An exposed β-strand edge poses a double chemical problem: its backbone needs hydrogen-bond partners, and the greasy side chains around it need covering. This site, on a PQQ-binding-like beta-propeller repeat protein from Hyphomicrobium, also had an arginine and a histidine to accommodate. All structures and binding outcomes here were computed, not measured.

Target: MCSYSSRRRTTSLPERHSSSERSGAVVAVGHAGSVLLLEVASGRILWERALTDLPAGSPCEGQPVAVRLVADTVVAACMGHVFALTLEDGSLIWQINRRGRGAGETTLATERD

Starting 68-residue minibinder: QRRLLEFTVADGKLRPRLAMLASKSPSERRRTYREIRRAARHLIRISGLPPSNEADVDAQLRADEAAQ

Co-folded model of the target and the binder:
């Protein structure tokens, strides 16, 4: 029998200073065929996206993933494929599939050197 | 504007991307190094990476700092 009312505490809390949403750092990590976004201060996983679940992503299983953050996009490269994911939740925006390009680590070059 | 950190893991080794720090002020670099160390500890735990990665990341940051 679970018959006591659940308790939700709403503490009226602090009016906050404006623009507080911009204070935290996030980190994008490419690891083992996945991209992980993590909030640095808390260690909380914001989302995780397995590239193997995406079109042409099966070769990425267990492979290094290079990541770059460009504006609101996480650009991930693995096994010659490039995946653009939303920063918000890791949804696929677009991808480029380059079959047969080099095994192993894929490099990202977003600036002209 | 969020501060955005980037890591790659290859062969069990955690590698922070440091190239974007070259254009930062010394104080911003030091702040970012602290954040990178903190993020690395989280990632080692979450992803089950060898614990030697903590010292290895620290060495990479020290080398980057010495090169500035």
């Amino acid at each position: 029998m679970c018959s006591y009312s659940s308790r939700r505490r709403t503490t009226s809390l602090p009016e906050r200073h404006s623009s507080s949403e911009r204070s935290g750092a996030v980190v994008a990590v490419g690891h083992a065929g996945s991209v992980l976004l993590l909030e640095v201060a808390s260690g909380r996983i914001l989302w995780e996206r397995a590239l193997t679940d995406l079109p042409a992503g099966s070769p990425c299983e267990g492979q290094p993933v290079a990541v770059r953050l460009v504006a609101d996009t996480v650009v991930a490269a693995c096994m010659g494929h490039v995946f653009a994911l939303t920063l918000e939740d890791g949804s696929l925006i677009w991808q480029i599939n380059r079959r047969g390009r080099g095994a192993g680590e894929t490099t990202l070059a977003t600036e002209r050197d | 504007q969020r501060r955005l950190l980037e890591f790659t893991v290859a062969d069990g080794k955690l590698r922070p991307r440091l190239a974007m720090l070259a254009s930062k002020s010394p104080s911003e670099r030091r702040r970012t190094y602290r954040e990178i160390r903190r993020a690395a500890r989280h990632l080692i735990r979450i992803s089950g990476l060898p614990p030697s990665n903590e010292a290895d990341v620290d060495a990479q940051l020290r080398a980057d700092e010495a090169a500035q």

In the starting model, the binder's first strand paired with target V26, A28 and G30, while its second helix covered the neighbouring hydrophobic surface. Every substitution below was made in the binder.

## Trial 1: R2L and H42F

With R2L and H42F, the running best, then the starting design, remained the better predicted binder. Binder R2 had rested against target V26, and binder H42 had hydrogen-bonded to the backbone of target V40 and G43. Phenylalanine's side chain cannot make those bonds, but the variant had no reliable placement and neither substitution could be singled out.

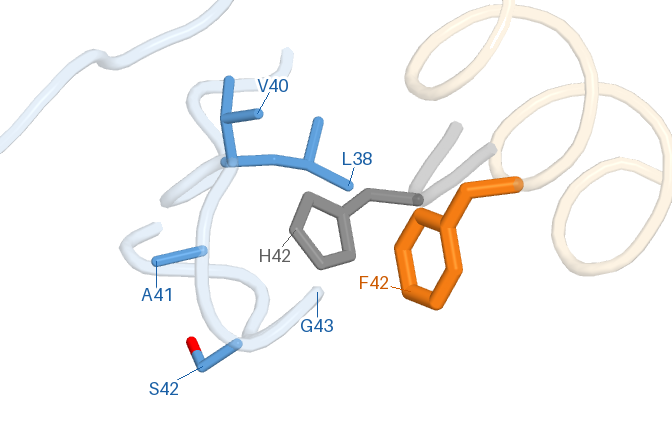
H42F near target L38, V40 and G43, with the old side chain gray, the new one orange and target residues blue. Here and below, any dashes link polar atoms that lie close in one sampled model; the text goes by what most predictions agree on, which may be fewer bonds.

## Trial 2: L49I

The L49I variant was predicted to lose affinity. Binder L49, in a loop, had only grazed target H31, and the variant's position was uncertain, so the contacts did not explain the loss.

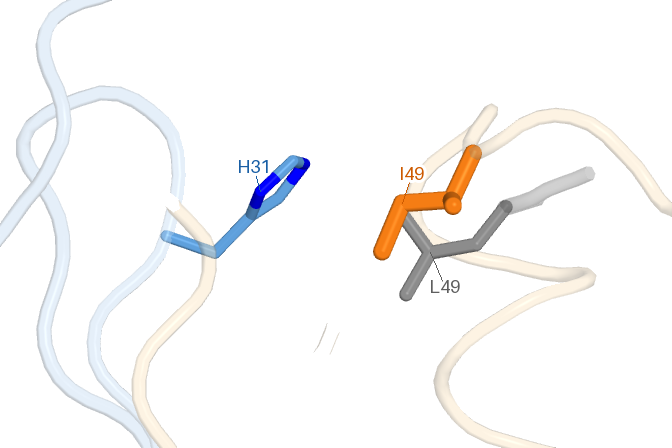
L49I beside target H31.

## Trial 3: R17Q and R31L

Binding-wise, the R17Q/R31L variant was modelled as impaired. Binder loop residue R17 had lain against the like-charged target R68, while binder R31, in the second helix, had no consistent contact. Removing a repulsion sounded helpful, but no dependable complex emerged to show why the pair fared worse.

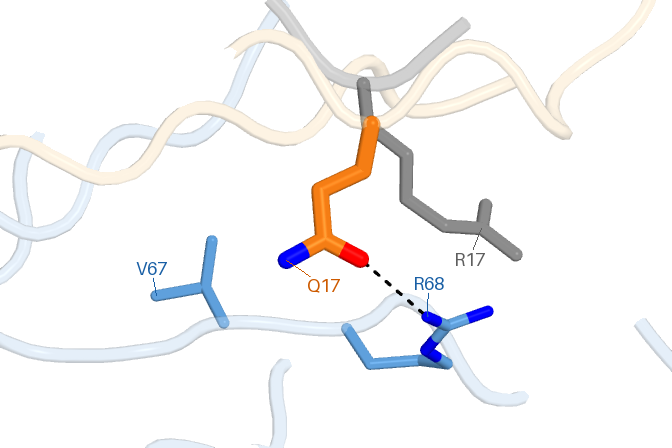
R17Q near target V67 and R68.

## Trial 4: E35K

The E35K change seemed to hurt predicted binding. Binder E35, on the second helix, had only brushed target A25 and V40. The variant could not be placed reliably, leaving the cost of this charge reversal unexplained.

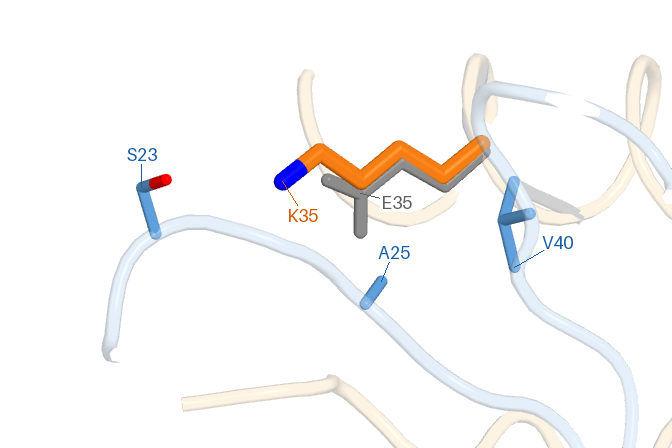
E35K overlaid on the earlier pose, with target S23, A25 and V40.

## Trial 5: L5Y and H42T

When L5Y and H42T were applied, contact with the target was expected to weaken. Binder L5 had paired with target V26 and A28 and leaned on V27. Tyrosine may have fitted poorly there, or threonine may have fallen short of the target backbone that binder H42 reached; the model was too uncertain to tell.

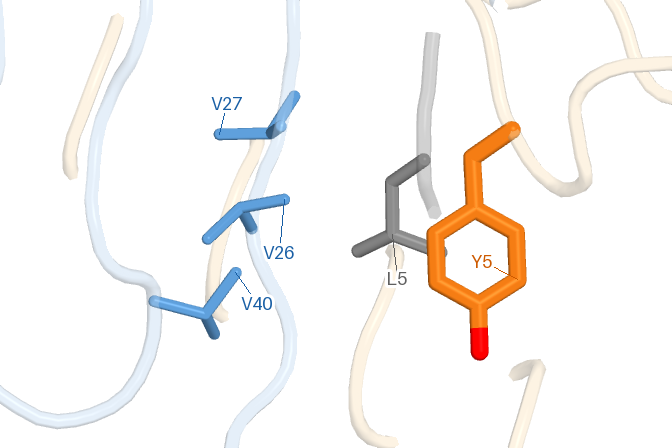
L5Y overlaid on the earlier pose, with target V26, V27 and V40.

## Trial 6: L4E and L5M

With L4E and L5M, the running best stayed ahead in predicted binding. These strand leucines had covered target V26, V27 and L69, and no clear arrangement emerged without them. A carboxylate among hydrocarbons was a plausible cost, though methionine could also have contributed.

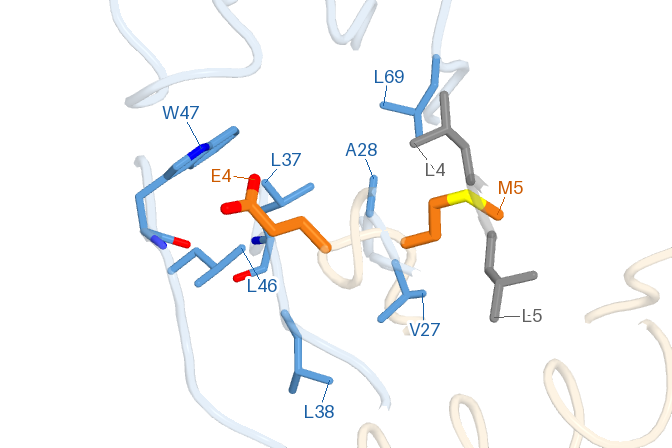
L4E and L5M overlaid on the earlier pose, with target V27, A28, L38 and L69.

## Trial 7: E6I

The E6I variant was predicted to gain a great deal of affinity and became the running best. Binder E6, on the strand, had touched target R68 and L69 and hydrogen-bonded to the L69 backbone. Isoleucine gave up that bond but kept both neighbours and added target V67, while binder L4 gained target V27. Wider hydrophobic burial probably outweighed the lost bond.

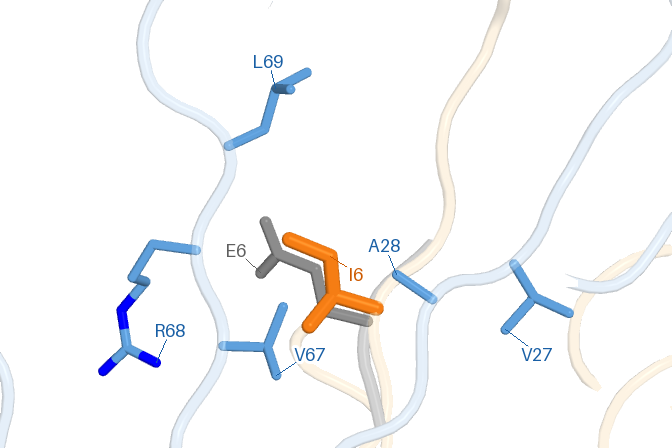
E6I beside target V67, R68 and L69.

## Trial 8: L5V and H42F

Binding-wise, the L5V/H42F variant was severely impaired in the prediction. It shortened the binder side chain over target V27 and removed the histidine that bonded to target V40 and G43. Its placement was unreliable, and either change could have been responsible.

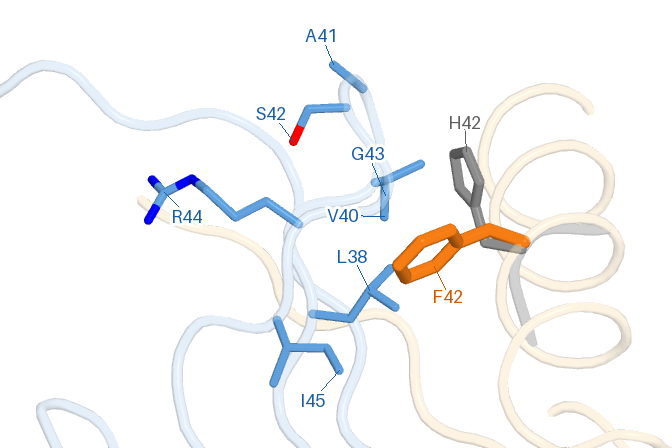
H42F overlaid on the earlier pose, with target L38, V40, G43 and I45.

## Trial 9: L4Y

The L4Y change seemed to hurt modelled binding badly. Binder L4 had nestled among target V26, V27, L69 and L87. Tyrosine may have been hard to accommodate in this particular design, with binder I6 nearby, but no trustworthy structure was available to support that.

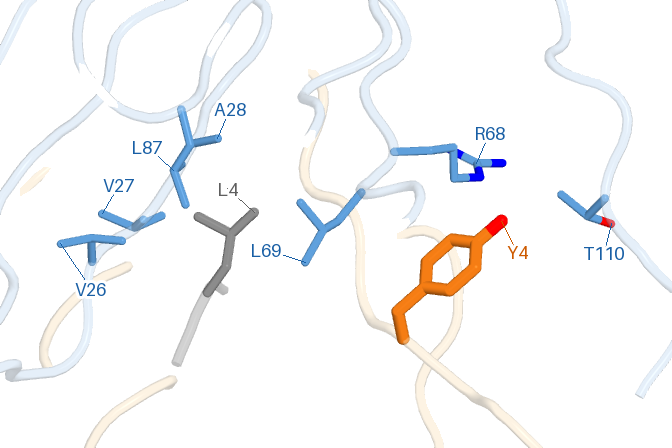
L4Y overlaid on the earlier pose, with target V26, V27, L69 and L87.

## Trial 10: L5V

When L5V was applied alone, binding was expected to weaken sharply. Valine kept the backbone pairing but no longer reached target V27, and binder R38 lost its bond to target V40. New contacts from binder R2 to target L87 and binder E35 to target A25 did not compensate. Leucine's reach apparently mattered even with the strand still paired.

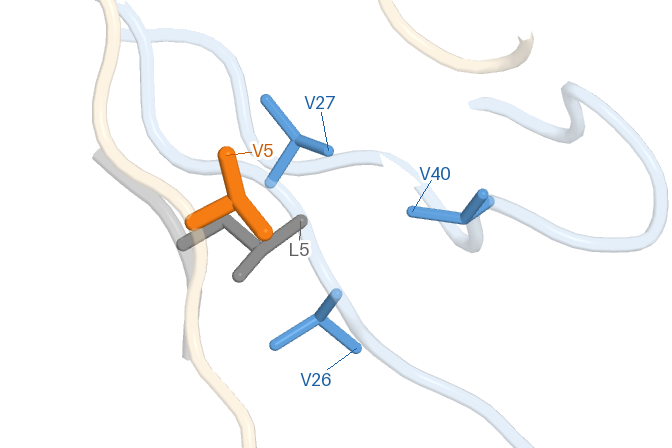
L5V beside target V26, V27 and V40.

## Trial 11: Q1T and R38F

With Q1T and R38F, the running best was by far the better predicted binder. The binder's terminal Q1 had only skimmed target E21 and S23, whereas its helical R38 had hydrogen-bonded to the backbone of target V40 and A41. Losing that donor was the likelier cause, although it was not tested alone and the variant's position was unresolved.

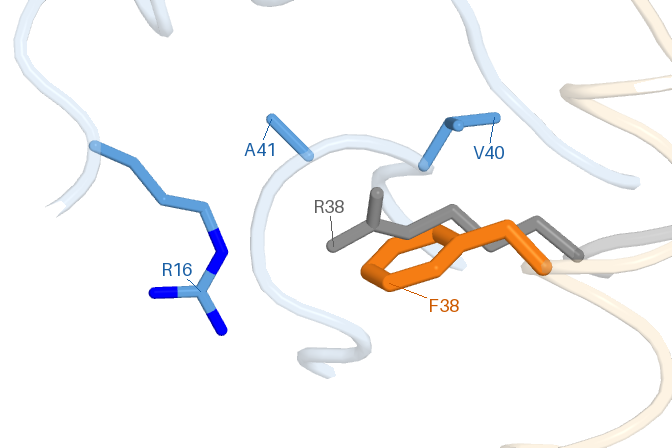
R38F near target R16, V40 and A41.

## Trial 12: I6E and S47L

The I6E/S47L variant gained predicted affinity and became the running best. Binder E6 recovered its bond to target L69 and gave up target V67. On the second helix, binder S47 had scarcely reached target H31, whereas leucine settled against it. Binder H42 also gained target S42.

Because I6E restored the original residue, this design differed from the start only by S47L, which therefore earned the credit for the gain over the start. The longer, nonpolar side chain probably covered the histidine better.

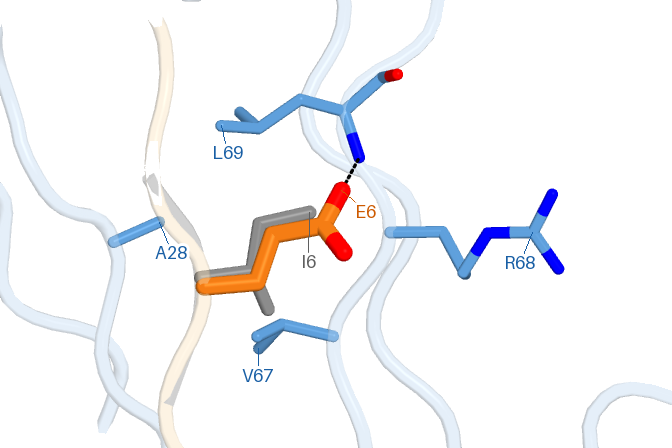
I6E beside target A28, V67, R68 and L69.

## Trial 13: H42T

Binding-wise, the H42T variant was computed to be impaired. Histidine's bonds to the backbone of target V40 and G43 gave way to glancing contacts, and binder A39 lost target V27. Threonine can hydrogen-bond too, but was probably too short to span the gap from the helix.

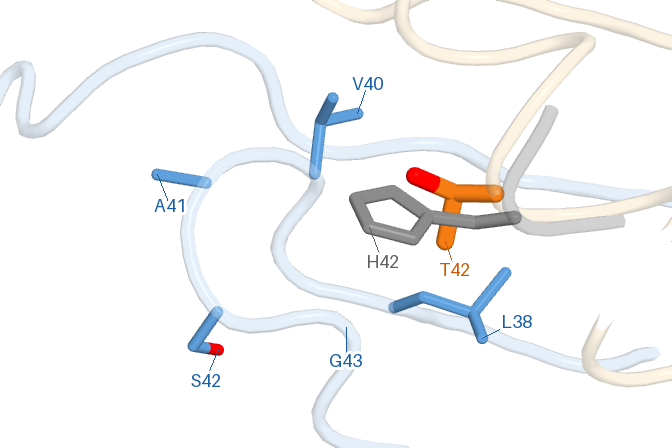
H42T beside target V40, S42 and G43.

## Trial 14: L43W

The L43W change seemed to hurt predicted binding greatly. Binder L43, on the second helix, had sat against target V29 and L38. Tryptophan met target W94 instead, and the binder shifted, losing contacts with target A25, V40 and S42. The indole was probably too bulky for the original seat.

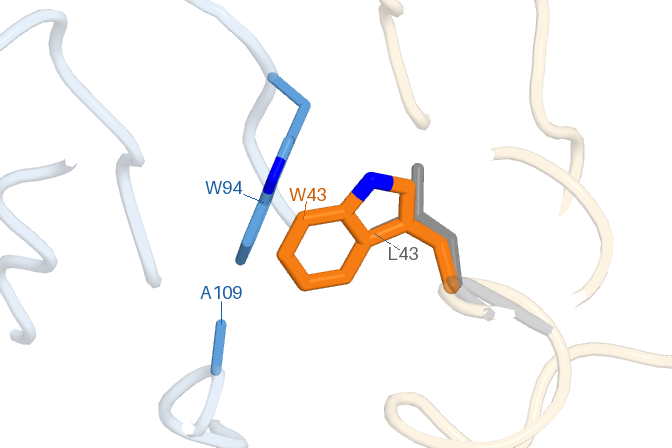
L43W near target W94 and A109, with the old binder overlaid on the new pose.

## Trial 15: L47A and L49F

When L47A and L49F were applied, binding was expected to weaken considerably. Alanine let go of target H31, and the loop phenylalanine took up that contact. Despite some new packing elsewhere, binder A10 lost target P64 and binder H42 lost its bond to target G43. Covering H31 from the loop apparently did not replace covering it from the helix, though the substitutions were not separated.

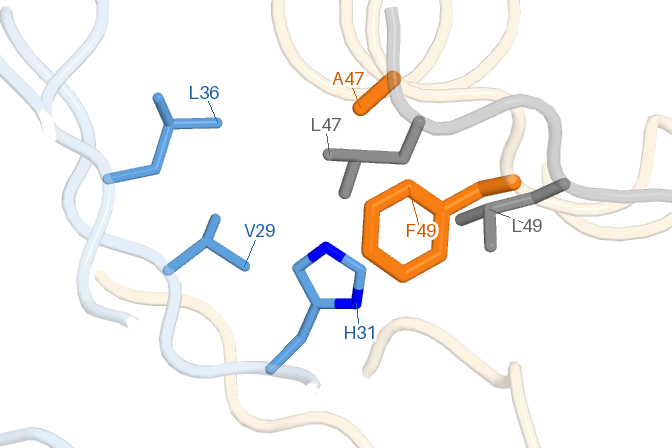
L47A and L49F near target V29, H31 and L36.

## Trial 16: L4W

With L4W, the running best was roughly matched as a predicted binder and was retained. Tryptophan kept target V26 and L69 and added L87. This strand position evidently had room for a large ring in this design, but the extra contact brought no clear benefit.

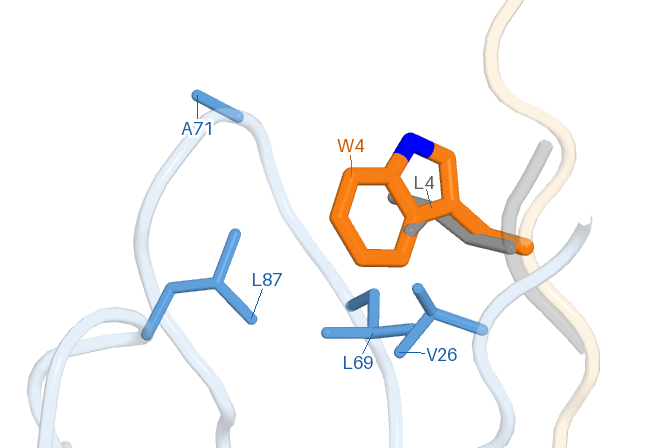
L4W among target V26, L69, A71 and L87.

## Trial 17: E35R and L47A

The E35R/L47A variant was predicted to lose much affinity. It reversed a charge near target A25 and V40 and removed the leucine covering target H31, and no convincing complex resulted. Both L47A variants had now fared very poorly, but E35K had hurt alone, so either substitution could have contributed.

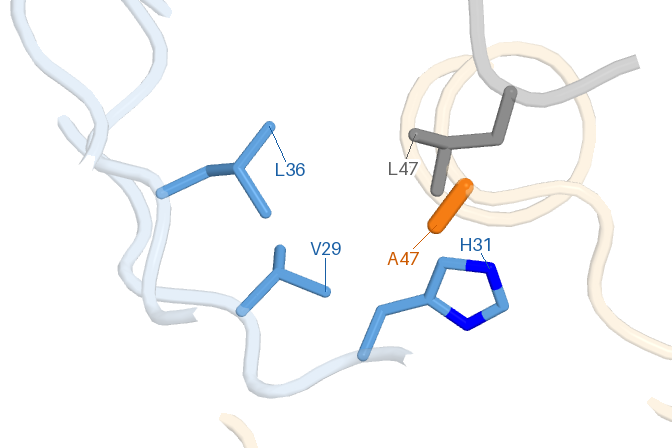
L47A near target V29, H31 and L36.

## Trial 18: L4Y and R17N

Binding-wise, the L4Y/R17N variant was modelled as improved, and both substitutions were kept. Tyrosine retained target V26 and L69 and added L87. Asparagine removed the positive charge beside target R68 and hardly touched it, while binder E6 gained a salt bridge to that arginine.

Relieved repulsion was a plausible explanation, but neither substitution was isolated in this design. Context evidently mattered: L4Y had fared badly alongside binder I6 and S47, and R17Q had lost when paired with R31L.

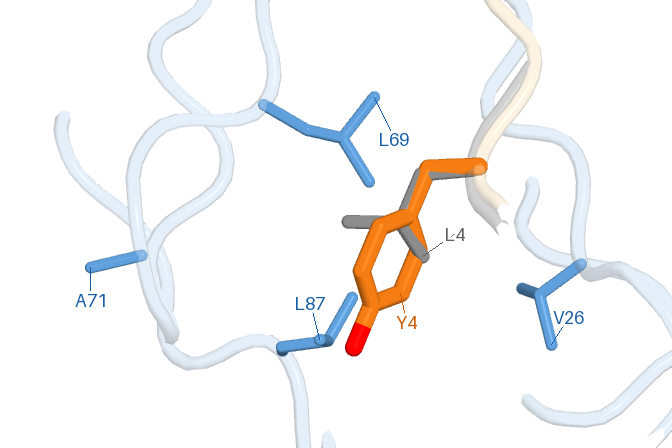
L4Y among target V26, L69, A71 and L87.

The best design overall came from trial 18. It carried L4Y, R17N and S47L, had a confidently modelled interface, and was predicted to bind far better than the start.

Final sequence: QRRYLEFTVADGKLRPNLAMLASKSPSERRRTYREIRRAARHLIRILGLPPSNEADVDAQLRADEAAQ

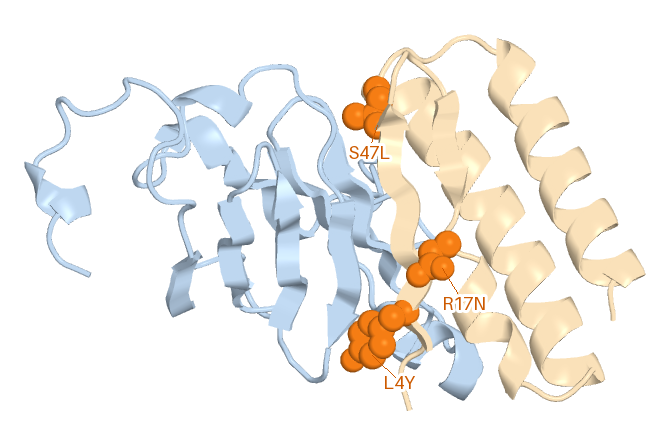
The final complex, with the target pale blue, the binder pale orange and side chains changed from the start as orange spheres.

For this target, the predictions favored a binder strand paired through positions 3, 5, 7 and 9 with target V26, A28 and G30, with binder L5 reaching target V27. Binder position 4 suited leucine or, depending on context, an aromatic ring. Position 6 could use isoleucine for burial or glutamate for polar bonds, with the salt bridge to target R68 appearing in a design with a neutral residue at binder position 17.

On the binder helix, the predictions favored H42, and less certainly R38, as donors to the target's loop backbone, L43 against target V29 and L38, and L47 over target H31. They argued against shortening binder position 5, 42 or probably 47, and against tryptophan at 43, a positive charge at 35 or isoleucine at 49.